# Tuning an antibody against a SAM-dependent methyltransferase

The starting design is an antibody Fv that sits across helices, strands and loops of a class I SAM-dependent methyltransferase from Hyphomicrobiales. Every structure and change in binding described here is predicted, not measured.

Target sequence, possibly one domain of the enzyme: MLDRRPGLQQEFGSFIVEREIEEAYRLRDADIPPGTRFRDVAGPHAAGTYDRLREVFARVDFSNVQKAVMVGCGWRPVTTLYMHDETQVPEVVGLDIVEDAVDCARILGRKFGCDRLRVELADAMTYDYSDAQVIYVASMVTPKADVVARIADTAPPEAQIVLWEPVSLARLWMQTAMHPLDPRLEVIDTGSVNWLTTEVFVRFRWAKR

Starting design: VH: EVQLVESGGGLIQPGGSLRLSCAASGLTLDEYAIHWVRQAPGKGLEWVSVLIDRGITYYADSVKGRFTISRNNSKNTLYLQMNSLRAEDTAIYYCARLTFSEPPSWGQGTLVTVSS VL: DIQMTQSPSSVSASVGDRVTITCRASQGVLNNLAWYQQKPGKAPQLLIYAAKYLKSGVPPRFSGSGSGTDFTLTITSLQPEDFASYYCQQKFQSFGVTFGGGTKVEIK

Here is the predicted structure of the unmutated complex.
């Protein structure tokens, strides 16, 4: 029972995030030959993540997508780099409010030659999503429900929104936007449950035309 | 090579106003956060303010309602408008890039003295 | 509103001594903690980032440890150039940055 020790659940979430930060700095500092793609140096560490992202983005329609926004891209923006490398979207934007995450992600983007990638220091709760056709919300985004509400306020009616959501024990350290989901949005698909998380695919209720 | 140059410090009476400037080169202010940090004589460092995104501002409690951070993107310059100044606002004011990914950049500082 | 409690406020030490400085955050900040050195009349200089990583050019006698709320800076063999003030700084997000109160390391 994790709730018998105050702070244990916070400590568990902290280890996950701290591990990500440490791996990002190691990769930033590694000697990486020009022309190397992120997938070529991600090794076994990212192999499962790439299989999952392939499944996620297979469910997204990229026809007519001009801009994709990755909310909460983090220090090592795996989903953002995957989107850049594995799709033809002309503008791939990573957002984070943490200055050091943005700086590190920019360095990694340059190392891997990601010319269509922009990483922005921004507050997702005030960002204008009006030109984004694909929006991905990372699992550790906070306050997640408010960010999703802002997306609903500003995103175009054709937006495809992917929420990386906690399942089971992960709710102890990851916020959910699903209980309740913003009433302007509806679920259209759900990804495979990966031990602690799943992807939830949502759109505007009126987008069915 | 990021360079930050503060100016606008000086001697002012309590209740007065002063505007500090931070001229930046080697980066663009519309893409990067630059912070104001101050240090009273013989005292420690105190974070003051930051401007992120378009118009999103944060302030230390000690200056809320009296100080306003802003920028002019065409001049690549950050400002700190300080109103209702008090003796405890006496400090060297730095603008600084606070980052772990690259060496942080601090200006040389500009002295603000609030004294009757 | 994350408060940083830094101790001691000063320490008198001799060349070759081991000096330990601590910071405690009022809530968890992960490993988003930096240590700065400041000499009189100069702007602060980054020593350690992400709690434990030395900035390029920083001598290995400096080390950092900790995560979450409790952090330590250690100088294992104090040198004459190390007599300075030291500050911890949390930067969990781009806003709400706070510094510890500082530690002045003085020659005994």
């Amino acid at each position: 029972m994790l709730d018998r020790r105050p702070g244990l659940q916070q400590e568990f979430g902290s280890f996950i995030v701290e591990r990500e930060i440490e791996e990002a700095y190691r990769l930033r500092d590694a000697d990486i030959p020009p022309g190397t793609r992120f997938r070529d140096v991600a090794g076994p560490h990212a192999a499962g993540t790439y299989d999952r992202l392939r499944e996620v983005f297979a469910r997204v329609d990229f026809s007519n997508v001009q801009k994709a926004v990755m909310v909460g891209c983090g220090w090592r923006p795996v989903t953002t780099l995957y989107m850049h490398d594995e799709t033809q979207v002309p503008e791939v934007v990573g957002l984070d409010i943490v200055e050091d995450a943005v700086d590190c992600a920019r360095i990694l983007g340059r190392k891997f030659g990601c010319d269509r990638l922009r990483v922005e220091l921004a507050d997702a709760m005030t960002y204008d999503y009006s030109d984004a056709q694909v929006i991905y919300v990372a699992s550790m985004v906070t306050p997640k429900a408010d960010v999703v509400a802002r997306i609903a306020d500003t995103a175009p009616p054709e937006a495809q929104i992917v929420l990386w959501e906690p399942v089971s024990l992960a709710r102890l350290w990851m916020q959910t936007a699903m209980h309740p989901l913003d009433p302007r949005l509806e679920v259209i698909d759900t990804g495979s449950v990966n031990w602690l998380t799943t992807e939830v695919f949502v759109r505007f209720r009126w987008a069915k035309r | 090579e990021v360079q930050l140059v503060e100016s606008g410090g000086g001697l002012i009476q309590p209740g007065g106003s002063l505007r500090l400037s931070c001229a930046a080169s080697g980066l663009t202010l519309d893409e990067y956060a630059i912070h104001w940090v101050r240090q009273a004589p013989g005292k420690g460092l105190e974070w003051v303010s930051v401007l992120i995104d378009r118009g999103i501002t944060y302030y230390a409690d000690s200056v809320k309602g009296r100080f306003t951070i802003s920028r002019n993107n065409s001049k690549n310059t950050l400002y700190l408008q300080m109103n209702s100044l008090r003796a405890e606002d006496t400090a060297i004011y730095y603008c600084a890039r606070l980052t772990f990914s690259e060496p942080p950049s601090w200006g040389q500082g500009t002295l603000v003295t609030v004294s009757s | 509103d994350i408060q940083m409690t830094q101790s001691p406020s000063s320490v008198s030490a001799s060349v070759g001594d081991r000096v330990t400085i601590t910071c405690r955050a009022s809530q968890g900040v992960l490993n988003n903690l930096a240590w700065y050195q400041q000499k009189p009349g100069k702007a602060p200089q980054l020593l350690i980032y992400a709690a434990k990583y030395l900035k390029s050019g920083v001598p290995p006698r400096f080390s950092g440890s900790g995560s979450g709320t409790d952090f330590t800076l250690t100088i294992t063999s104090l040198q004459p150039e190390d007599f300075a003030s030291y500050y911890c700084q949390q930067k969990f997000q781009s806003f709400g940055v706070t510094f510890g109160g500082g530690t002045k390391v003085e020659i005994k």

Numbering runs sequentially along each chain, without an antibody numbering scheme. The light chain's first two loops lie along the target helix bearing E18, I21 and Y25. Heavy H35, heavy R97 and light K91 meet an acidic patch of target E99, D100 and D103, while the second heavy loop reaches target L121 and D123.

Each round swaps residues in the best design so far, called the reference.

## Round 1: heavy Y58R, light A50I

Heavy Y58 hydrogen-bonds to target D123, and light A50 rests on target Y25. The pair is computed to bind more tightly and becomes the reference.

Light I50 spans target I21 and Y25, whereas heavy R58 only grazes D123. Elsewhere, heavy R54 gains a salt bridge to target E120. Fuller hydrophobic packing is a plausible reason, though neither swap is tested alone.

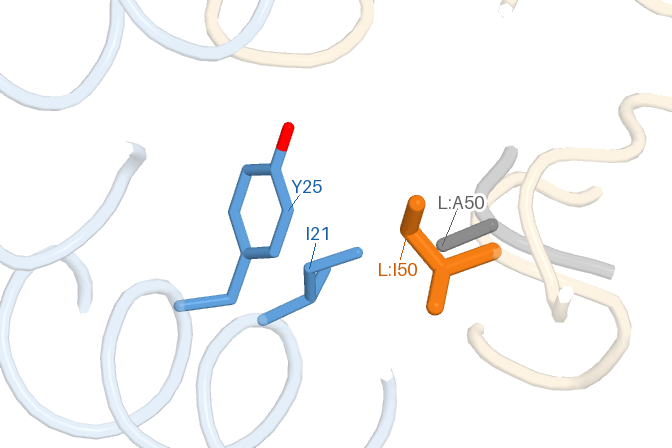
Light A50I beside target I21 and Y25, with the old side chain gray, the new one orange and target residues blue. Each close-up shows one of several predicted models, with close polar atoms joined by dashes; a bond that most other predictions lack is treated as absent in the text.

## Round 2: light Y53R, light K91N

Light Y53 brushes target E22, and light K91 forms salt bridges with target E99 and D100. The variant matches the reference in predicted binding and is set aside.

Light R53 lies on target Y25 and pairs with D29, but approaches the positive R28. Light N91 gives up the lysine's bridges. Gains and losses may cancel.

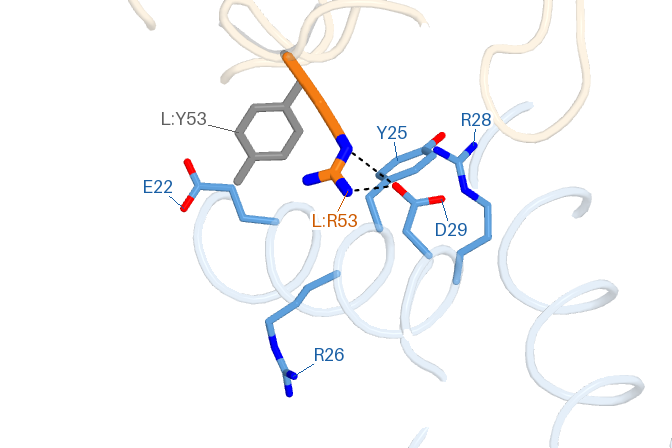
Light Y53R among target E22, Y25, R26, R28 and D29.

## Round 3: heavy A33L, heavy T99Y

Both heavy A33 and heavy T99 touch target E99, and the threonine also hydrogen-bonds to target D103. With these swaps, the binder is expected to bind far less avidly, so the reference stays.

The model cannot place this variant reliably, leaving no new contacts to read. Larger side chains may crowd the acidic patch.

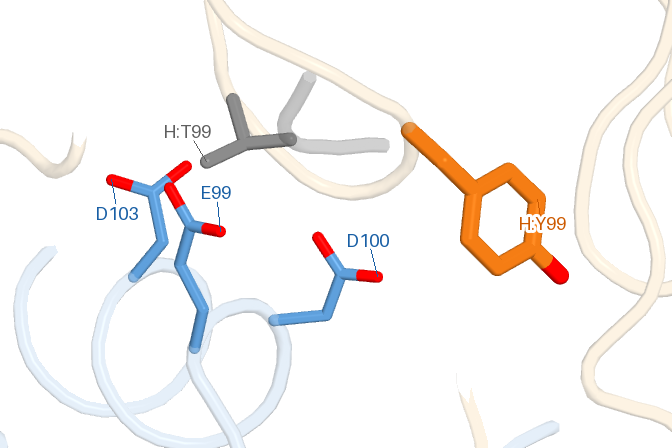
Heavy T99Y, laid onto the earlier design's pose, near target E99, D100 and D103.

## Round 4: light Y49H, light Y53I

Light Y49, a framework residue, rests on target Y25 and hydrogen-bonds to R28. Light Y53 skims target E22. Under these swaps, the modelled interface becomes much weaker, and both are dropped.

Light H49 keeps Y25 but loses the bond to R28, and light I53 hardly reaches target I21. Losing the tyrosine's bond could account for part of the decline.

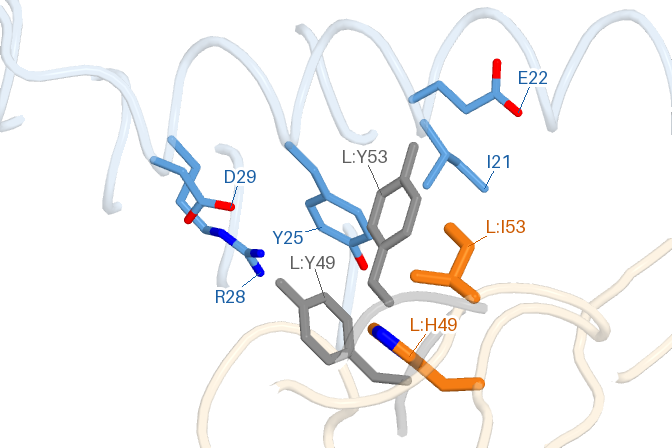
Light Y49H and Y53I facing target I21, E22, Y25, R28 and D29.

## Round 5: light N31F, light Q93N

Light N31 sits against target E18, while light Q93 has no lasting contact. What follows from changing them is a predicted gain in binding, and this variant takes over as the reference.

Light F31 covers target S14 as well as E18, and light N93 settles against target I97. Heavy T99 adds a hydrogen bond to target D100. Extra packing from either swap could be responsible.

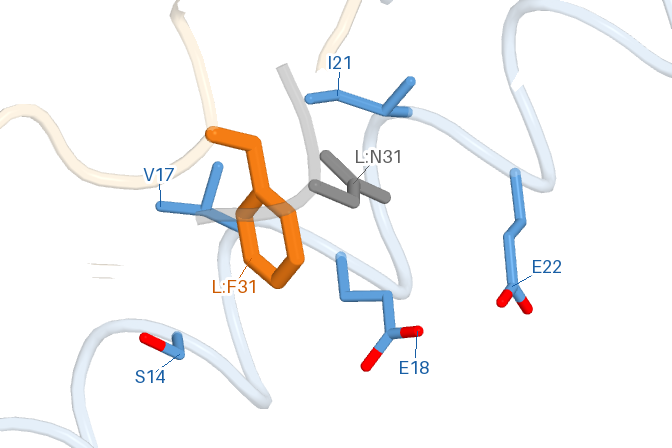
Light N31F alongside target S14, V17, E18, I21 and E22.

## Round 6: light Y53S, light F95H

In the reference, light Y53 covers target I21 and Y25, and light F95 lies across target I97, A122 and D123. Computed binding is far weaker with these swaps, so neither is kept.

Light S53 falls out of contact, and light H95 retains only I97. Heavy R58 also loses the salt bridge it has by now formed with D123. Shedding packing at both sites together probably hurts.

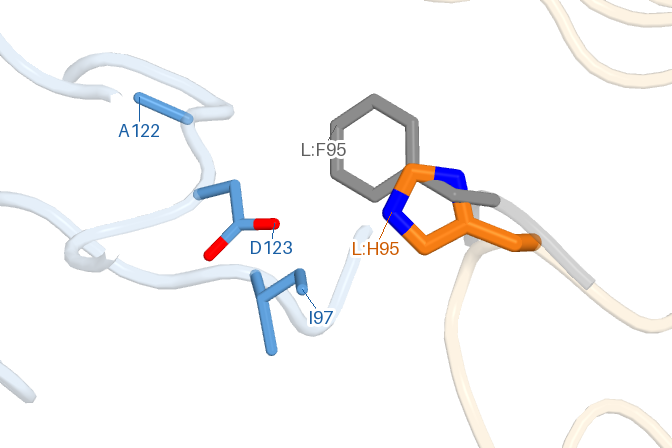
Light F95H next to target I97, A122 and D123.

## Round 7: heavy Y32L, light K91D

Heavy Y32 just reaches target R106, and light K91 pairs with target D100. The variant falls far short of the reference in predicted binding and is discarded.

No trustworthy pose emerges. Neutral asparagine at light 91 is tolerated in round 2, so the likelier trouble is a negative charge facing the acidic patch, although heavy L32 may contribute.

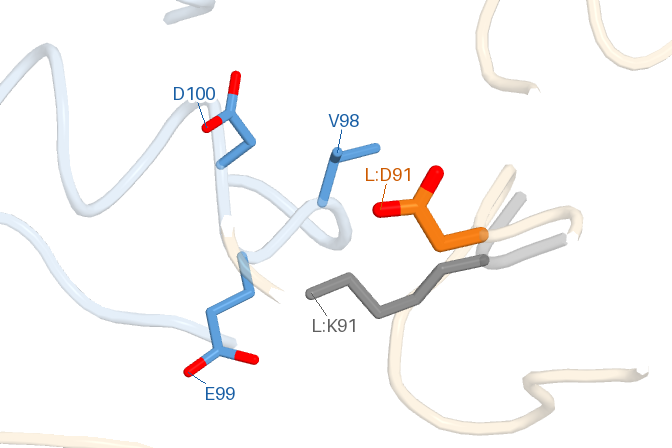
Light K91D near target V98, E99 and D100.

## Round 8: light L30Y, light Y53W

Light L30 grazes target V17, and light Y53 rests on target I21 and Y25. With both enlarged, the binder is expected to hold the target far less well. The reference stands.

Light Y30 hydrogen-bonds to target Q10 and lies along G13, S14 and V17, while light W53 adds target E22. These gains do not explain the result. Heavy F100 loses its packing against target R28 and D103, so the bulk may shift the whole binder.

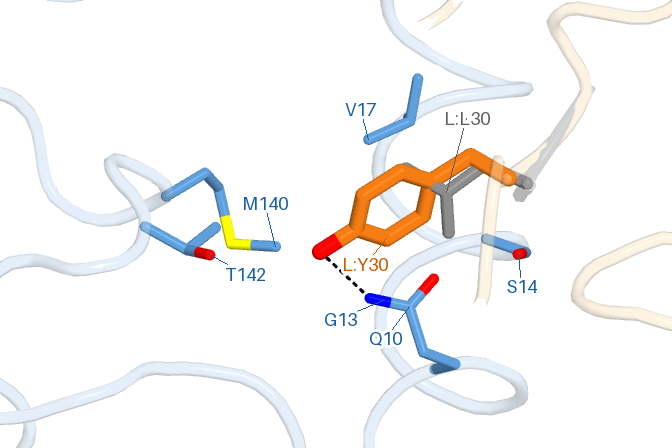
Light L30Y with target Q10, G13, S14, V17, M140 and T142.

## Round 9: heavy T99P, light S94D

Heavy T99 hydrogen-bonds to target D100 and D103, and light S94 to the backbone of target I97 and E99. Under this pair, the predicted interface weakens sharply, and the swaps are abandoned.

The pose is too uncertain to interpret. Proline lacks threonine's hydroxyl and constrains the loop, while aspartate brings negative charge toward target E99. Either could be costly.

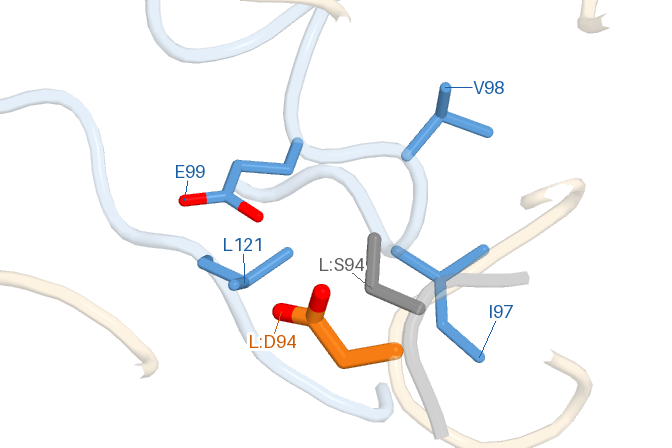
Light S94D, laid onto the earlier design's pose, near target I97, V98, E99 and L121.

## Round 10: heavy R58Y, light F31L

Heavy R58 forms a salt bridge with target D123, and light F31 touches target S14 and E18. The swaps restore the original tyrosine and shrink the phenylalanine. The result is enhanced binding in the model, and both carry forward in a new reference.

Heavy Y58 only skims target D123 and T126, and light L31 keeps E18. Neighbouring light L30 gains a backbone hydrogen bond to target Q10. Leucine may let that loop settle better, but the contacts explain the gain only in part.

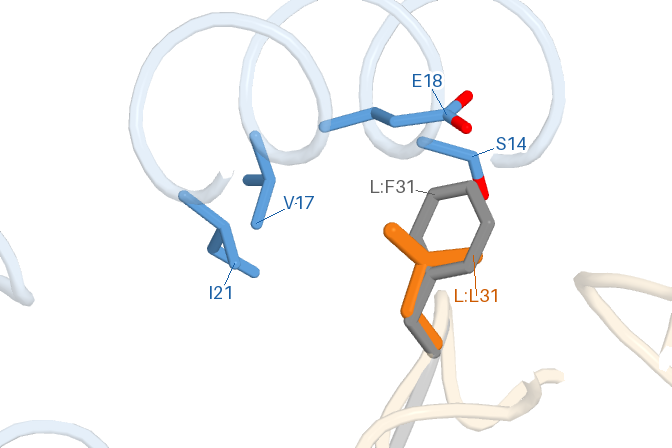
Light F31L beside target S14, V17, E18 and I21.

## Round 11: heavy T99N, light G28L

Heavy T99 nestles against target E99 and bonds to D100 and D103. Light G28 is at the edge of contact with target Q10. The computation gives much weaker binding for this pair, which goes no further.

Light L28 does reach Q10, but heavy N99 loses the threonine's hydrogen bonds, and heavy R97 loses its bridge to D103. Together with rounds 3 and 9, this suggests that threonine fits unusually well, though it is never replaced alone.

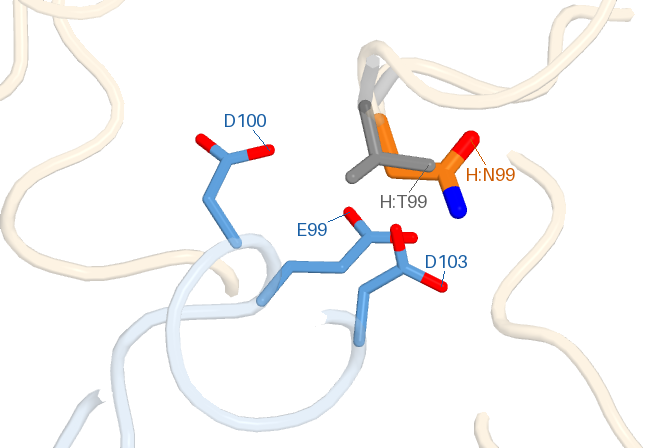
Heavy T99N facing target E99, D100 and D103.

## Round 12: heavy A33D, light Y53H

Heavy A33 lightly touches target E99 and L121, while light Y53 covers target I21 and Y25. In predicted binding, the variant is about level with the reference, which stays.

Heavy D33 gains a salt bridge to target R106 but sits near the negative E99, plausibly an even trade. Light H53 keeps Y25. Every light 53 variant that holds level retains this contact, though round 8 shows it is no guarantee.

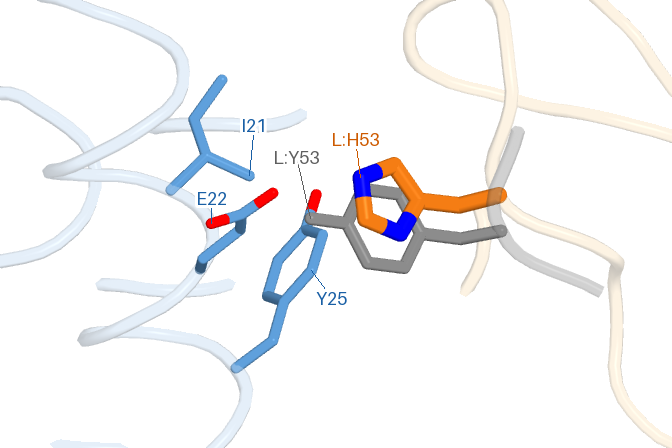
Light Y53H near target I21, E22 and Y25.

## Round 13: heavy Y32K, light Y49M

Heavy Y32 now makes no stable contact, and light Y49 still engages target Y25 and R28. With these swaps, the binder is predicted to bind less avidly, so they are left behind.

Neither new side chain holds on to the target, and heavy F100 slips off R28. Light M49 is the stronger suspect, since it gives up both ring packing and a hydrogen bond.

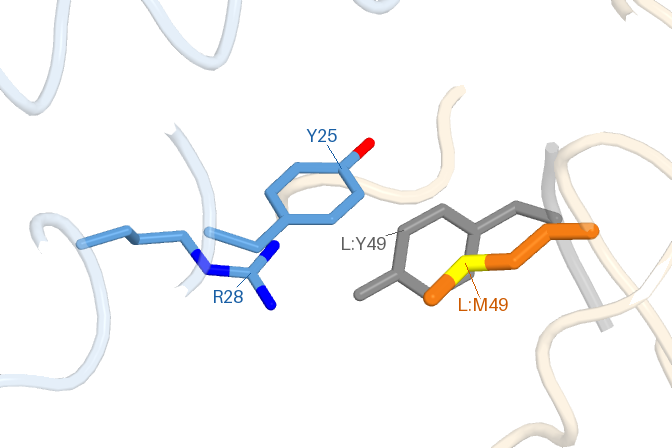
Light Y49M opposite target Y25 and R28.

## Round 14: light I50A, light F95T

Light I50 touches target I21, W75 and D100, and light F95 spreads over target I97, L121, A122 and D123. Under these swaps, the modelled interface is about as strong as before, and the reference is retained.

Light A50 only grazes target Y25, and light T95 keeps just I97. Heavy I52 and D53 gain contacts with target A122 and L121, perhaps compensating. Neither large side chain appears indispensable, which tempers the packing explanations for rounds 1 and 6.

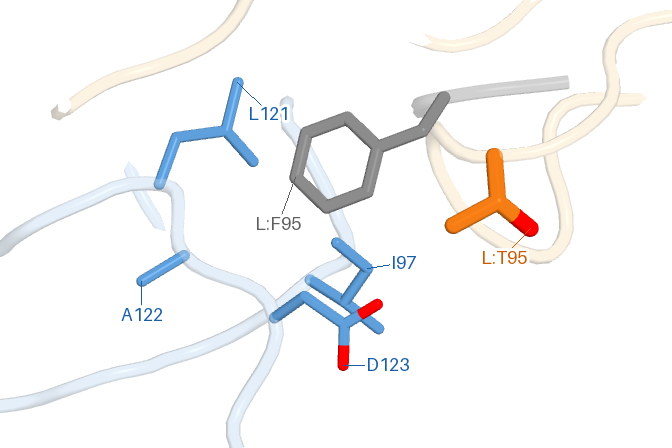
Light F95T beside target I97, L121, A122 and D123.

## Round 15: heavy R54M, heavy S101R

Heavy R54 pairs with target E120 despite the nearby positive K67 and R118. Heavy S101 hydrogen-bonds to target D103. Changing both severely impairs predicted binding, and neither swap survives.

Heavy M54 loses E120. Heavy R101 bridges to D103 but approaches target R110, and heavy T99 loses its hydrogen bonds. The new arginine may disturb more than it adds.

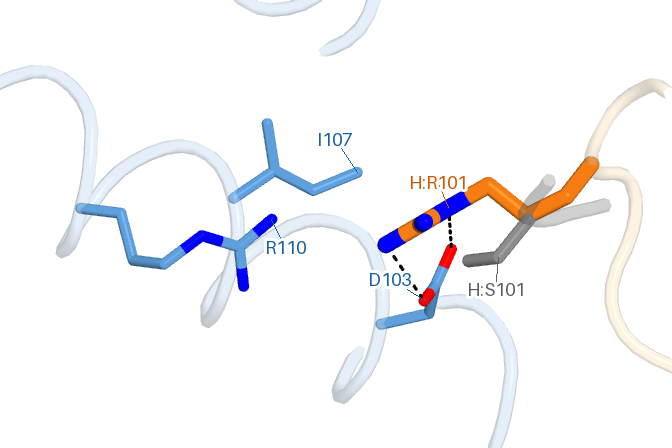
Heavy S101R among target D103, I107 and R110.

## Round 16: heavy R54K, light Y49F

Heavy R54 bridges to target E120, and light Y49 meets target Y25 and R28. These conservative swaps are computed to weaken binding, leaving the reference in place.

Heavy K54 keeps the bridge, and light F49 keeps Y25 but has no hydroxyl for R28. That missing bond fits rounds 4 and 13. Light N93 and S94 also lose contacts with target I97, so the cause is not isolated.

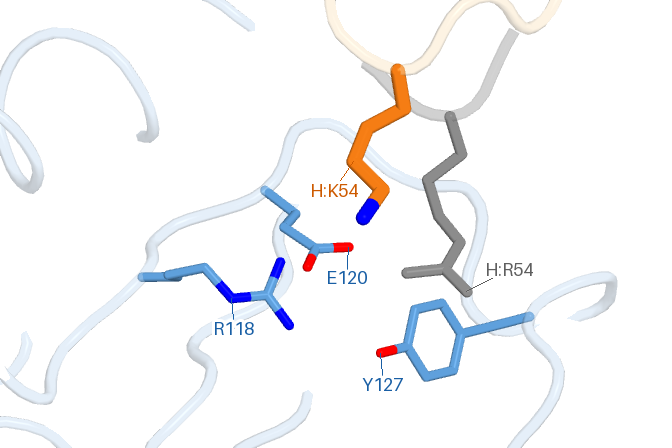
Heavy R54K near target R118, E120 and Y127.

## Round 17: heavy R54Y, light L31W

Heavy R54 pairs with target E120, and light L31 rests on target E18. The variant trails the reference by a wide margin in predicted binding and is not adopted.

Heavy Y54 touches E120 without a salt bridge. Light W31 spreads onto target S14 and V17, but light L30 loses its bond to target Q10, and heavy R97 its bridge to target D103. Lost charge pairing and excess bulk may both count.

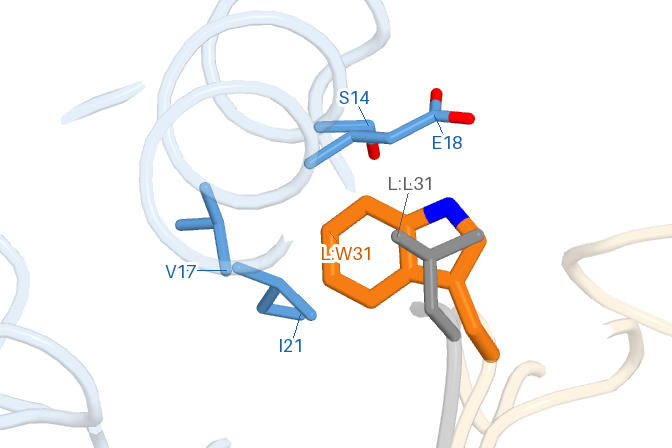
Light L31W against target S14, V17, E18 and I21.

## What this target wants

The best design is the reference from round 10, predicted with a confident interface and far better binding than the start. It carries light N31L, A50I and Q93N, with the heavy chain back at its original sequence.

Final design: VH: EVQLVESGGGLIQPGGSLRLSCAASGLTLDEYAIHWVRQAPGKGLEWVSVLIDRGITYYADSVKGRFTISRNNSKNTLYLQMNSLRAEDTAIYYCARLTFSEPPSWGQGTLVTVSS VL: DIQMTQSPSSVSASVGDRVTITCRASQGVLLNLAWYQQKPGKAPQLLIYIAKYLKSGVPPRFSGSGSGTDFTLTITSLQPEDFASYYCQQKFNSFGVTFGGGTKVEIK

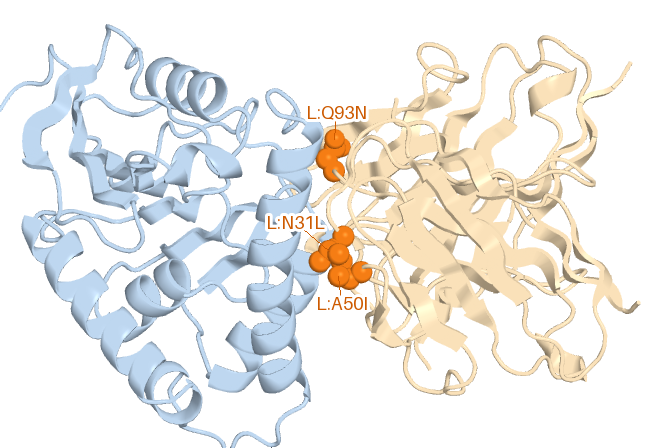
The final complex, with the target pale blue, the binder pale orange and side chains that differ from the start as orange spheres.

Because the swaps come in pairs, preferences at single positions are inferences. At the acidic patch of target E99, D100 and D103, the predictions favor hydrogen-bond donors and positive partners: heavy H35, R97, T99 and S101, and light K91. Every variant replacing heavy T99 fares far worse in the model. Arginine is favored at heavy 54, opposite target E120.

Along the target helix, the predictions favor tyrosine at light 49, with its ring on target Y25 and its hydroxyl at R28. Heavy F100 and light 53 also cover Y25, and moderate hydrophobic side chains suit light 30, 31 and 50. Light N93, S94 and F95 hold the target's I97 loop, though light 50 and 95 can shrink together at little predicted cost.

The predictions disfavor acids at light 91 and 94, bulk at heavy 99 and 101, and the large rings tried as tyrosine at light 30 and tryptophan at light 31 and 53. Added contacts at the rim seem a poor trade when they loosen the hold on the acidic patch.